Side-chain changes in a nanobody against a Methylobacterium DUF6894 protein

A glutamate on a loop just past a helix is the landmark of this site, ringed in the starting model by polar side chains from the nanobody's CDR2. It belongs to the target, a DUF6894 domain-containing protein from Methylobacterium, of which this sequence may be one domain. All structures and binding effects here are computed, and it would take experiments to confirm them.

Target: MAERYYFRLSSDGETIEDEVGVLAASIAQAEAEALVLIEEFRRAGELPDAGEGWRMEIHDGAGTVLRTLRLS

Starting nanobody: QVQLVESGGGLVQAGGSLKVSCAASGRTNTRLAMAWFRQAPGKEREFVSGISFFGKTYYADSVKGRFTISRDNTKNTVSLQMDSLKPEDTAVYYCAATSNLYLGYRDEDYYRYWGQGTQVTVSS

Backbone model:
């Protein structure tokens, strides 16, 4: 039932690929984990400048993008 | 699939300066968090300096004010400018990199990719 979902941060022409991912029972749970991660980046002062257009994509093991989240 | 190659190591007198560089290559188009670690003979490998995915820099207390890390994101190249070198800075300097989004930049287990190291020797 649990599947591994992967996070990709992307901007115009640039990516940051998380190769570890998260085990989650559903895409909704994976999205909740992604939001926690974004908040951790915010609290640590690690978020990019808002004008840089970064977003987080959640994809499955086949690479299908299931969700796209704003970082800001 | 990421290979790291260090360069710029060498012998320098105490008080001198040296710049080491690390180039990341491979089939990935991903931006990496990158860091320098060092290992002196008979000692455990220790964190020196790191730079996060979005450019925040970190330093071990022992090198603050003397070392400066920088990165060229268009080339996935990181450099460490080392000024006011001391004999205790003598070590093999390792470049490390990861795409792991969970924060842990000082921990060597955070970094997935490692170079083979470059020797820095500071004579007294």
């Amino acid at each position: 039932m649990a599947e591994r979902y992967y996070f990709r941060l992307s901007s115009d022409g640039e990516t940051i690929e998380d190769e570890v991912g998260v085990l989650a029972a559903s895409i909704a749970q994976a999205e909740a984990e992604a939001l926690v991660l974004i908040e951790e980046f915010r609290r640590a002062g690690e978020l990019p400048d808002a004008g840089e257009g970064w977003r987080m994509e959640i994809h499955d093991g086949a690479g299908t993008v299931l969700r796209t989240l704003r970082l800001s | 699939q990421v290979q790291l190659v260090e360069s710029g190591g060498g012998l320098v007198q105490a008080g001198g300066s040296l710049k080491v560089s690390c180039a990341a290559s491979g089939r990935t188009n991903t931006r990496l968090a990158m860091a320098w670690f060092r290992q002196a003979p008979g000692k455990e490998r220790e964190f020196v300096s790191g730079i996060s995915f979005f450019g925040k820099t970190y330093y071990a207390d022992s090198v603050k004010g003397r070392f400066t890390i920088s990165r060229d994101n268009t080339k996935n190249t990181v450099s460490l400018q080392m000024d006011s070198l001391k004999p205790e800075d003598t070590a093999v300097y390792y470049c490390a990199a990861t795409s792991n989004l969970y924060l842990g930049y000082r921990d060597e287990d955070y970094y997935r990719y490692w170079g083979q190291g470059t020797q820095v020797t500071v004579s007294s």

Numbering runs sequentially along each chain, without an antibody scheme. The landmark glutamate is target E46. Beside it lies a hydrophobic patch formed by strand residues L9 and I16, helix residues L37 and F41, and loop residues P48 and W54. The target also presents an acidic stretch from E14 to E19. Each design below modifies the baseline, meaning the best nanobody so far.

1. The R31S, F54L, L101Y variant is one to drop, with far weaker predicted binding. In the baseline, R31 of CDR1 forms a salt bridge with target E14, while F54 of CDR2 and L101 of CDR3 lie against the hydrophobic patch. Serine removes the charge, leucine replaces a ring, and tyrosine adds bulk and a hydroxyl. The variant has no reliable bound model, and the blame cannot be assigned to any one substitution.

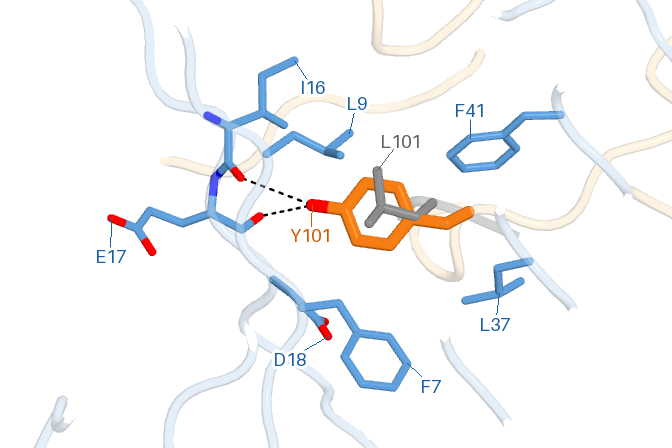
L101Y near target L9, D18, L37 and F41, with the old side chain in gray, the new one in orange and target residues in blue. Here and below, any dashes link polar atoms that lie close in one sampled model; the description keeps to bonds found in a majority of the models.

2. The K56T variant looks like a worse binder than the baseline in the prediction. K56, in CDR2, hydrogen bonds to the backbone of target A44 and rests against E46. Threonine keeps the E46 contact and adds a hydrogen bond there, but gives up A44. Binder N29 also loses its bond to target T15. Lysine's reach and positive charge probably suit this acidic spot better, so it stays.

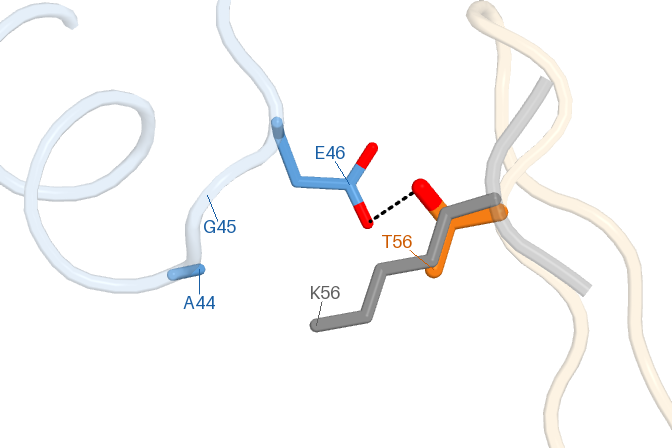
K56T beside target A44, G45 and E46.

3. What F54Y does, basically, is cut predicted binding sharply. Binder F54 nestles among target L9, I16, F41, P48 and W54, and with tyrosine there the complex cannot be modelled with confidence. The only addition is a hydroxyl, which suggests that this greasy pocket has no room or no hydrogen-bonding partner for it. Phenylalanine remains.

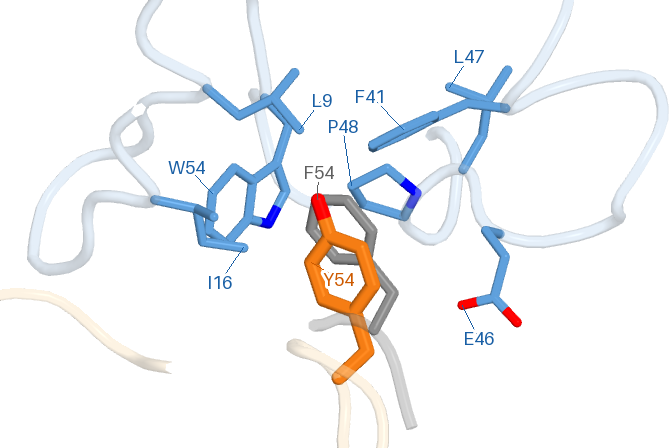
F54Y among target L9, I16, F41, P48 and W54.

4. When L101E is introduced into the baseline, predicted binding declines steeply. Binder L101 touches target L9, D18, L37 and F41, whereas the glutamate variant finds no dependable placement. Burying a carboxylate among hydrophobic residues, next to the negative D18, is the likely cost. The baseline is unchanged.

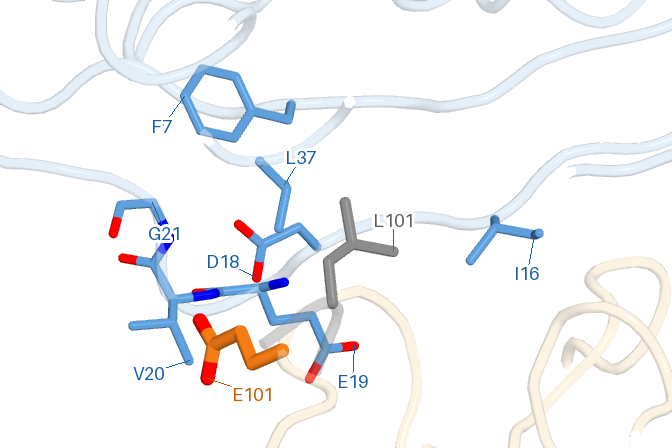
L101E laid onto the earlier design's pose, near target I16, D18, E19 and L37.

5. The F54L, N100W, Y102E variant is expected to bind far less tightly than the baseline, and is set aside. Besides removing the F54 ring, it alters CDR3, where N100 only grazes target D18 and Y102 leans on L37. No trustworthy complex emerges. A poorly filled pocket, a bulky tryptophan or another acid near D18 could each be responsible. Both designs containing F54L fare badly, but neither tests it alone.

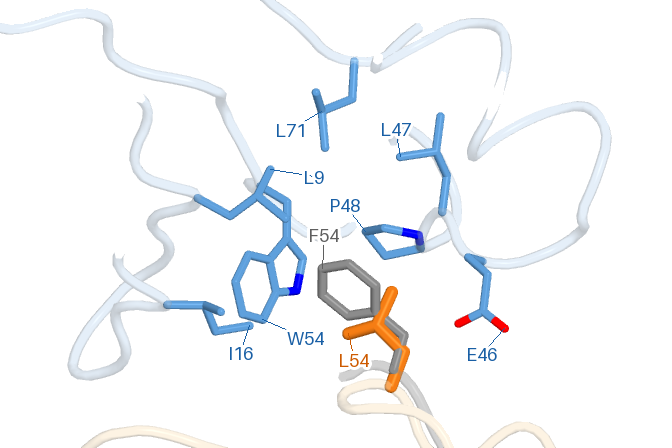
F54L near target L9, I16, P48 and W54.

6. The S99K variant brings no predicted gain and no loss. S99, in CDR3, hydrogen bonds to the backbone of target E17. Lysine instead lies along E19 and pairs with it backbone to backbone, while binder N100 picks up target V20. No salt bridge appears despite the opposite charges. It seems an even exchange, and serine stays.

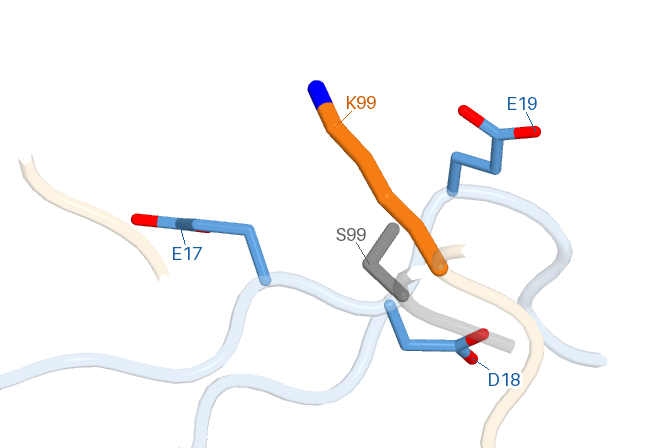
S99K alongside target E17, D18 and E19.

7. The S99Y variant looks, by computation, like a weaker binder than the baseline. Tyrosine also trades the E17 bond for contact with target E19, but lacks the backbone pairing seen with lysine. The N100 contact with V20 appears again, while binder L101 loses target F41. The ring may nudge CDR3 away from the hydrophobic patch, and it is not carried forward.

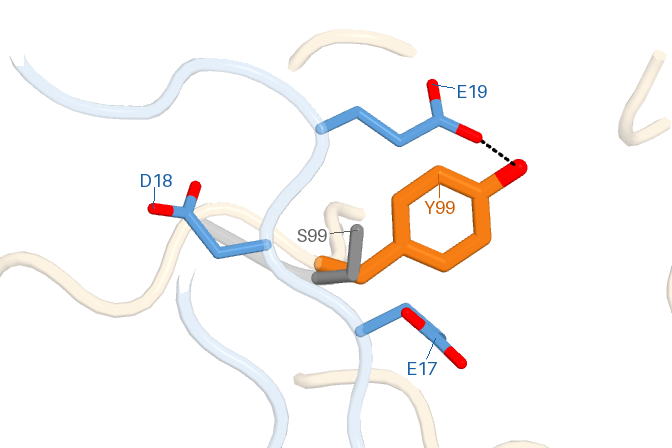
S99Y alongside target E17, D18 and E19.

8. What Y102R does is boost predicted binding, making this the new baseline. Tyrosine's contact is with target L37. Arginine keeps that, lies against V20, forms a salt bridge with D18 and hydrogen bonds to the backbone of G21. Nearby, binder S99 gains backbone pairing with target E19. Arginine plausibly fits because its hydrocarbon stem can cover nonpolar side chains while its charged tip reaches an acid and a backbone oxygen.

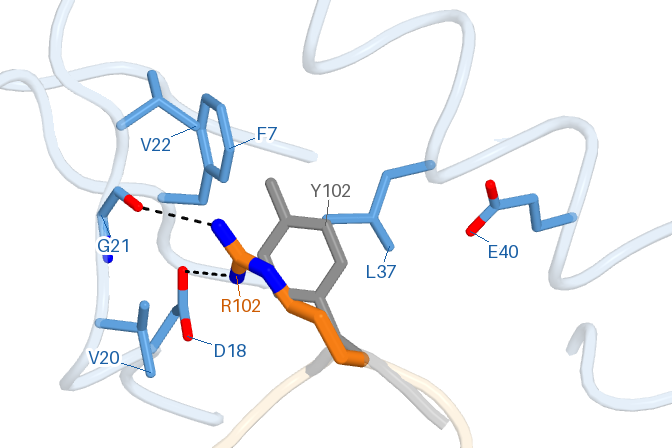
Y102R with target D18, V20, G21 and L37.

9. When S99R, R102H and Y105H go into CDR3 together, modelled binding falls a long way. R99 makes a salt bridge with target E19 but loses serine's backbone bonds to E17 and E19. H102 merely brushes L37, giving up D18, V20 and G21, and H105 does not hold tyrosine's contact with E46. Losing R102 is a reasonable suspect, though this design cannot separate the effects. None of the substitutions is kept.

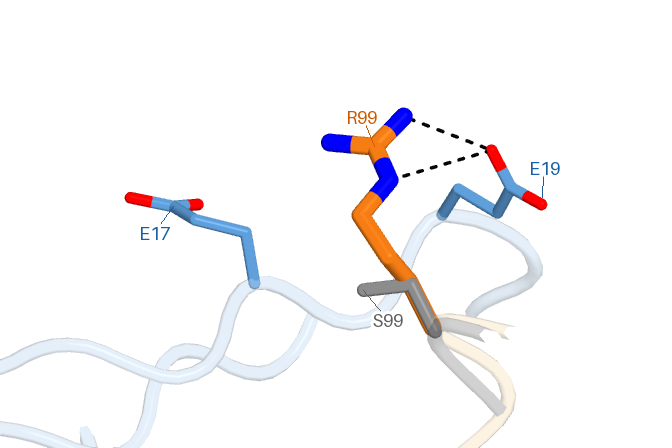
S99R next to target E17 and E19.

10. The T30S variant is predicted to bind about as tightly as the baseline. In CDR1, serine hydrogen bonds to the backbone of target E17 and stays in contact with that residue, although threonine's bond to the T15 backbone is absent. Both side chains carry a hydroxyl, and threonine's methyl group appears to matter little. The baseline keeps T30.

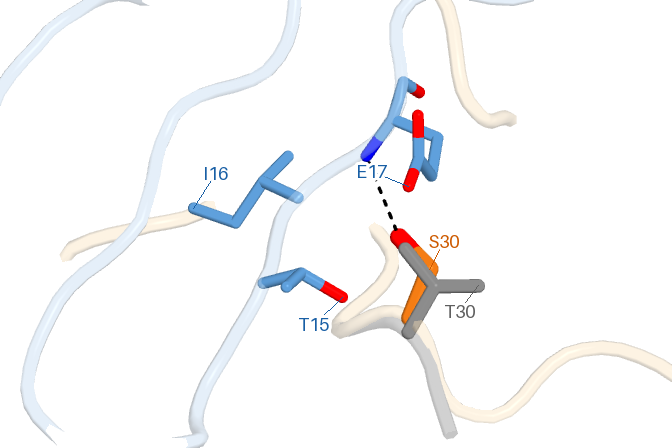
T30S against target T15, I16 and E17.

11. The L101F variant is a keeper, with better predicted binding. Leucine here touches target L9, D18 and F41. Phenylalanine retains these and the backbone hydrogen bond to D18, and extends to F7, I16, E17, L37 and M56. Binder F53 also meets target F41, though L103 loses E40. The pocket apparently has space that a larger nonpolar side chain can fill, consistent with glutamate's poor showing. F101 joins R102 in the baseline.

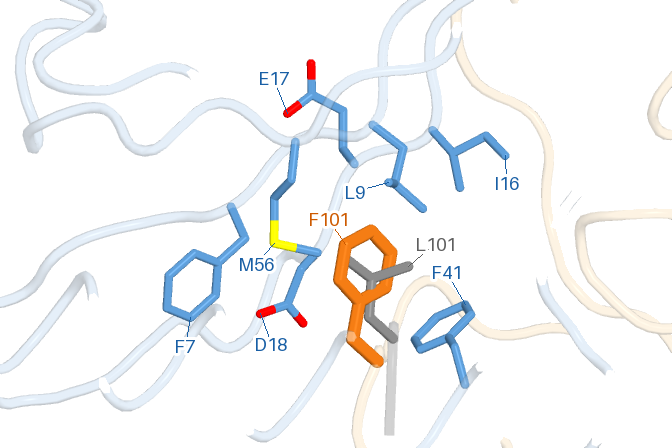
L101F among target F7, L9, I16, D18, F41 and M56.

12. The S99N variant looks like a worse binder than the baseline in the model, so S99 stays. Asparagine reproduces serine's contacts with target E17 and E19, so the local contacts do not explain the decline. Further away, binder R31 loses its backbone pairing with target T15 and Y113 eases off E19, which could reflect a small shift of the whole nanobody.

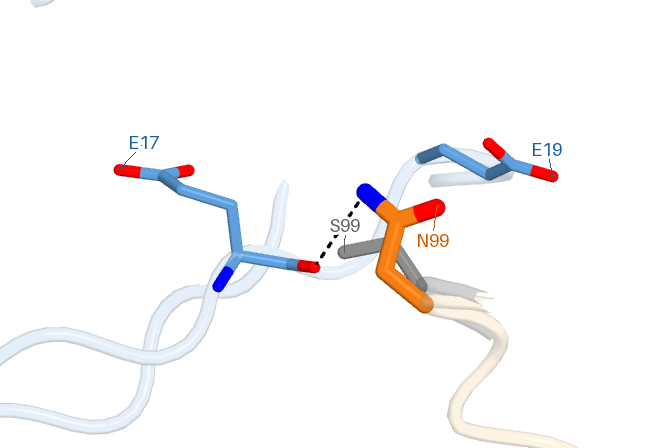
S99N next to target E17 and E19.

13. What L103D does is greatly reduce predicted binding. L103, in CDR3, rests on target F41 and E46, while aspartate makes no lasting contact. Binder R102 also loses V20 and Y105 loses E46, and a new salt bridge from binder R27 to target E19 does not make up the difference. A short acid probably cannot cover F41 and is repelled by the neighboring glutamates. Leucine is retained.

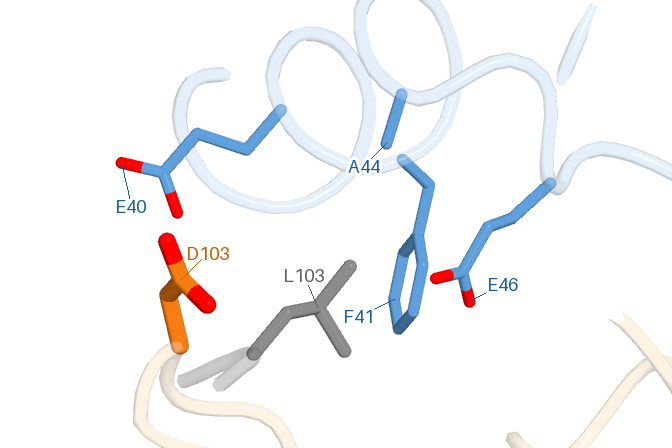
L103D near target E40, F41, A44 and E46.

14. When T30S, T98S and N100K are introduced together, predicted binding improves, and all are carried forward. S30 touches target E17 without threonine's hydrogen bond, position 98 has no steady contact before or after, and K100 lies against V20 as asparagine does. Binder F54 exchanges target L9 for L71 and L103 regains E40, while R31 loses I16 and F53 loses F41. These contacts offer no clear explanation. Extra positive charge near an acidic surface may help, and T30S alone was neutral earlier, but the credit belongs to the combination.

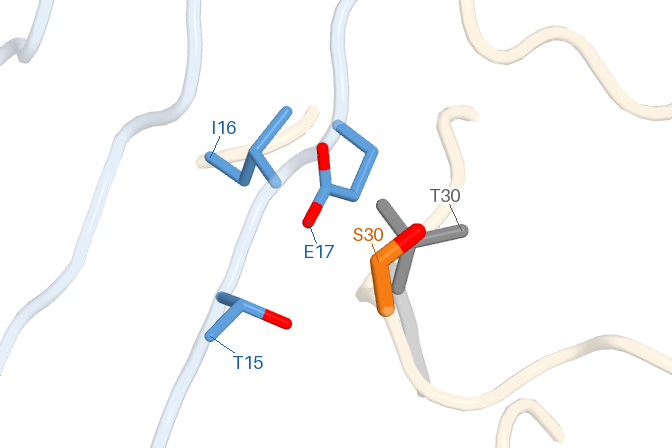
T30S against target T15, I16 and E17.

15. The S52D variant is computed to bind much less tightly than the baseline. S52, in CDR2, hydrogen bonds to target E46, and aspartate puts a negative charge beside that carboxylate instead. Binder K56 loses its contact with E46, F54 loses L71, and R102 loses V20. Repulsion is the likely cause, with effects spreading beyond the loop. Serine stays.

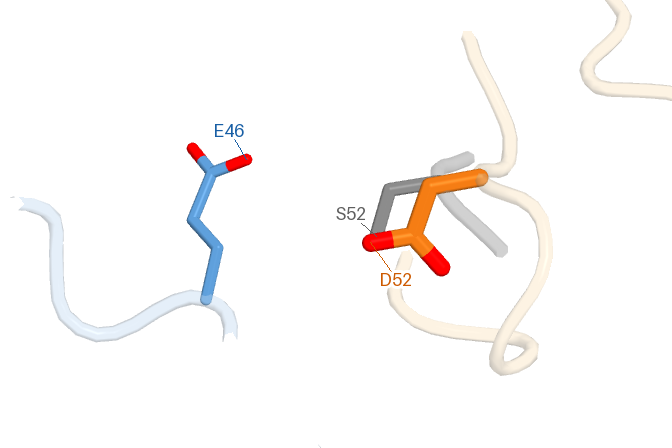
S52D facing target E46.

16. The R102F variant is a drop, with much weaker predicted binding. Phenylalanine only skims target F41, abandoning arginine's contacts with D18, V20, G21 and L37. Binder R112 loses its salt bridge to target E19 as well, although R31 and F54 recover some contacts. Together with the original tyrosine, this suggests that a ring cannot replace arginine's reach and charge here.

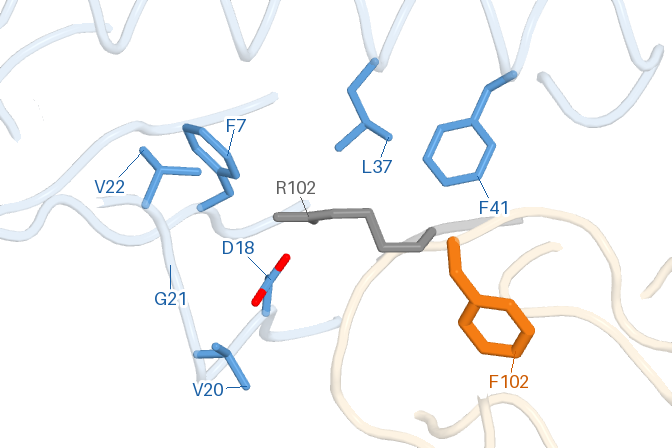
R102F near target D18, V20, G21, L37 and F41.

The best overall is design 14, carrying T30S, T98S, N100K, L101F and Y102R. It is predicted to bind far better than the starting nanobody, with a confidently modelled interface.

Final nanobody: QVQLVESGGGLVQAGGSLKVSCAASGRTNSRLAMAWFRQAPGKEREFVSGISFFGKTYYADSVKGRFTISRDNTKNTVSLQMDSLKPEDTAVYYCAASSKFRLGYRDEDYYRYWGQGTQVTVSS

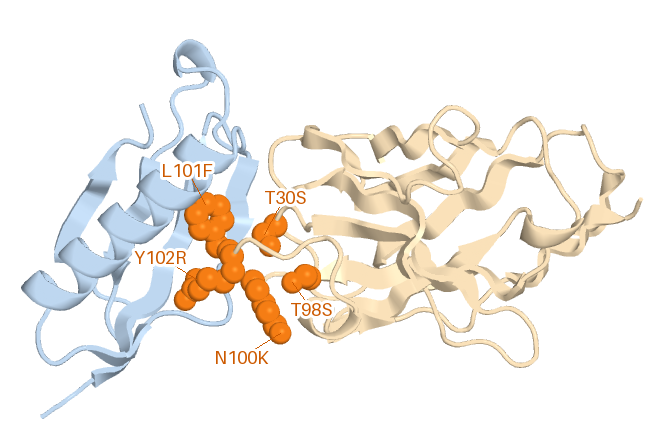
The final complex, with the target in pale blue, the binder in pale orange and side chains that differ from the start as orange spheres.

Against this target, the predictions favor nonpolar side chains on the hydrophobic patch, bordered by hydrogen-bond donors and positive charges. Binder position 101 does best with phenylalanine, reaching target L9, L37, F41 and M56. Position 54 favors phenylalanine too, against I16, P48 and W54, and leucine at 103 covers F41.

At the border, the models favor arginine at binder 102, spanning target D18, V20, G21 and L37. Target E46 is well served by binder S52 and K56, supported by Y58. Binder R31 and R112 supply salt bridges to E14 and E19, though neither is tested alone. Position 99 accepts serine or lysine and position 30 serine or threonine, while K100 has support only in combination.

The predictions argue most strongly against acids at binder 52, 101 or 103, a hydroxyl on the ring at 54, and phenylalanine in place of R102. Threonine at 56 and tyrosine or asparagine at 99 carry smaller but clear predicted costs.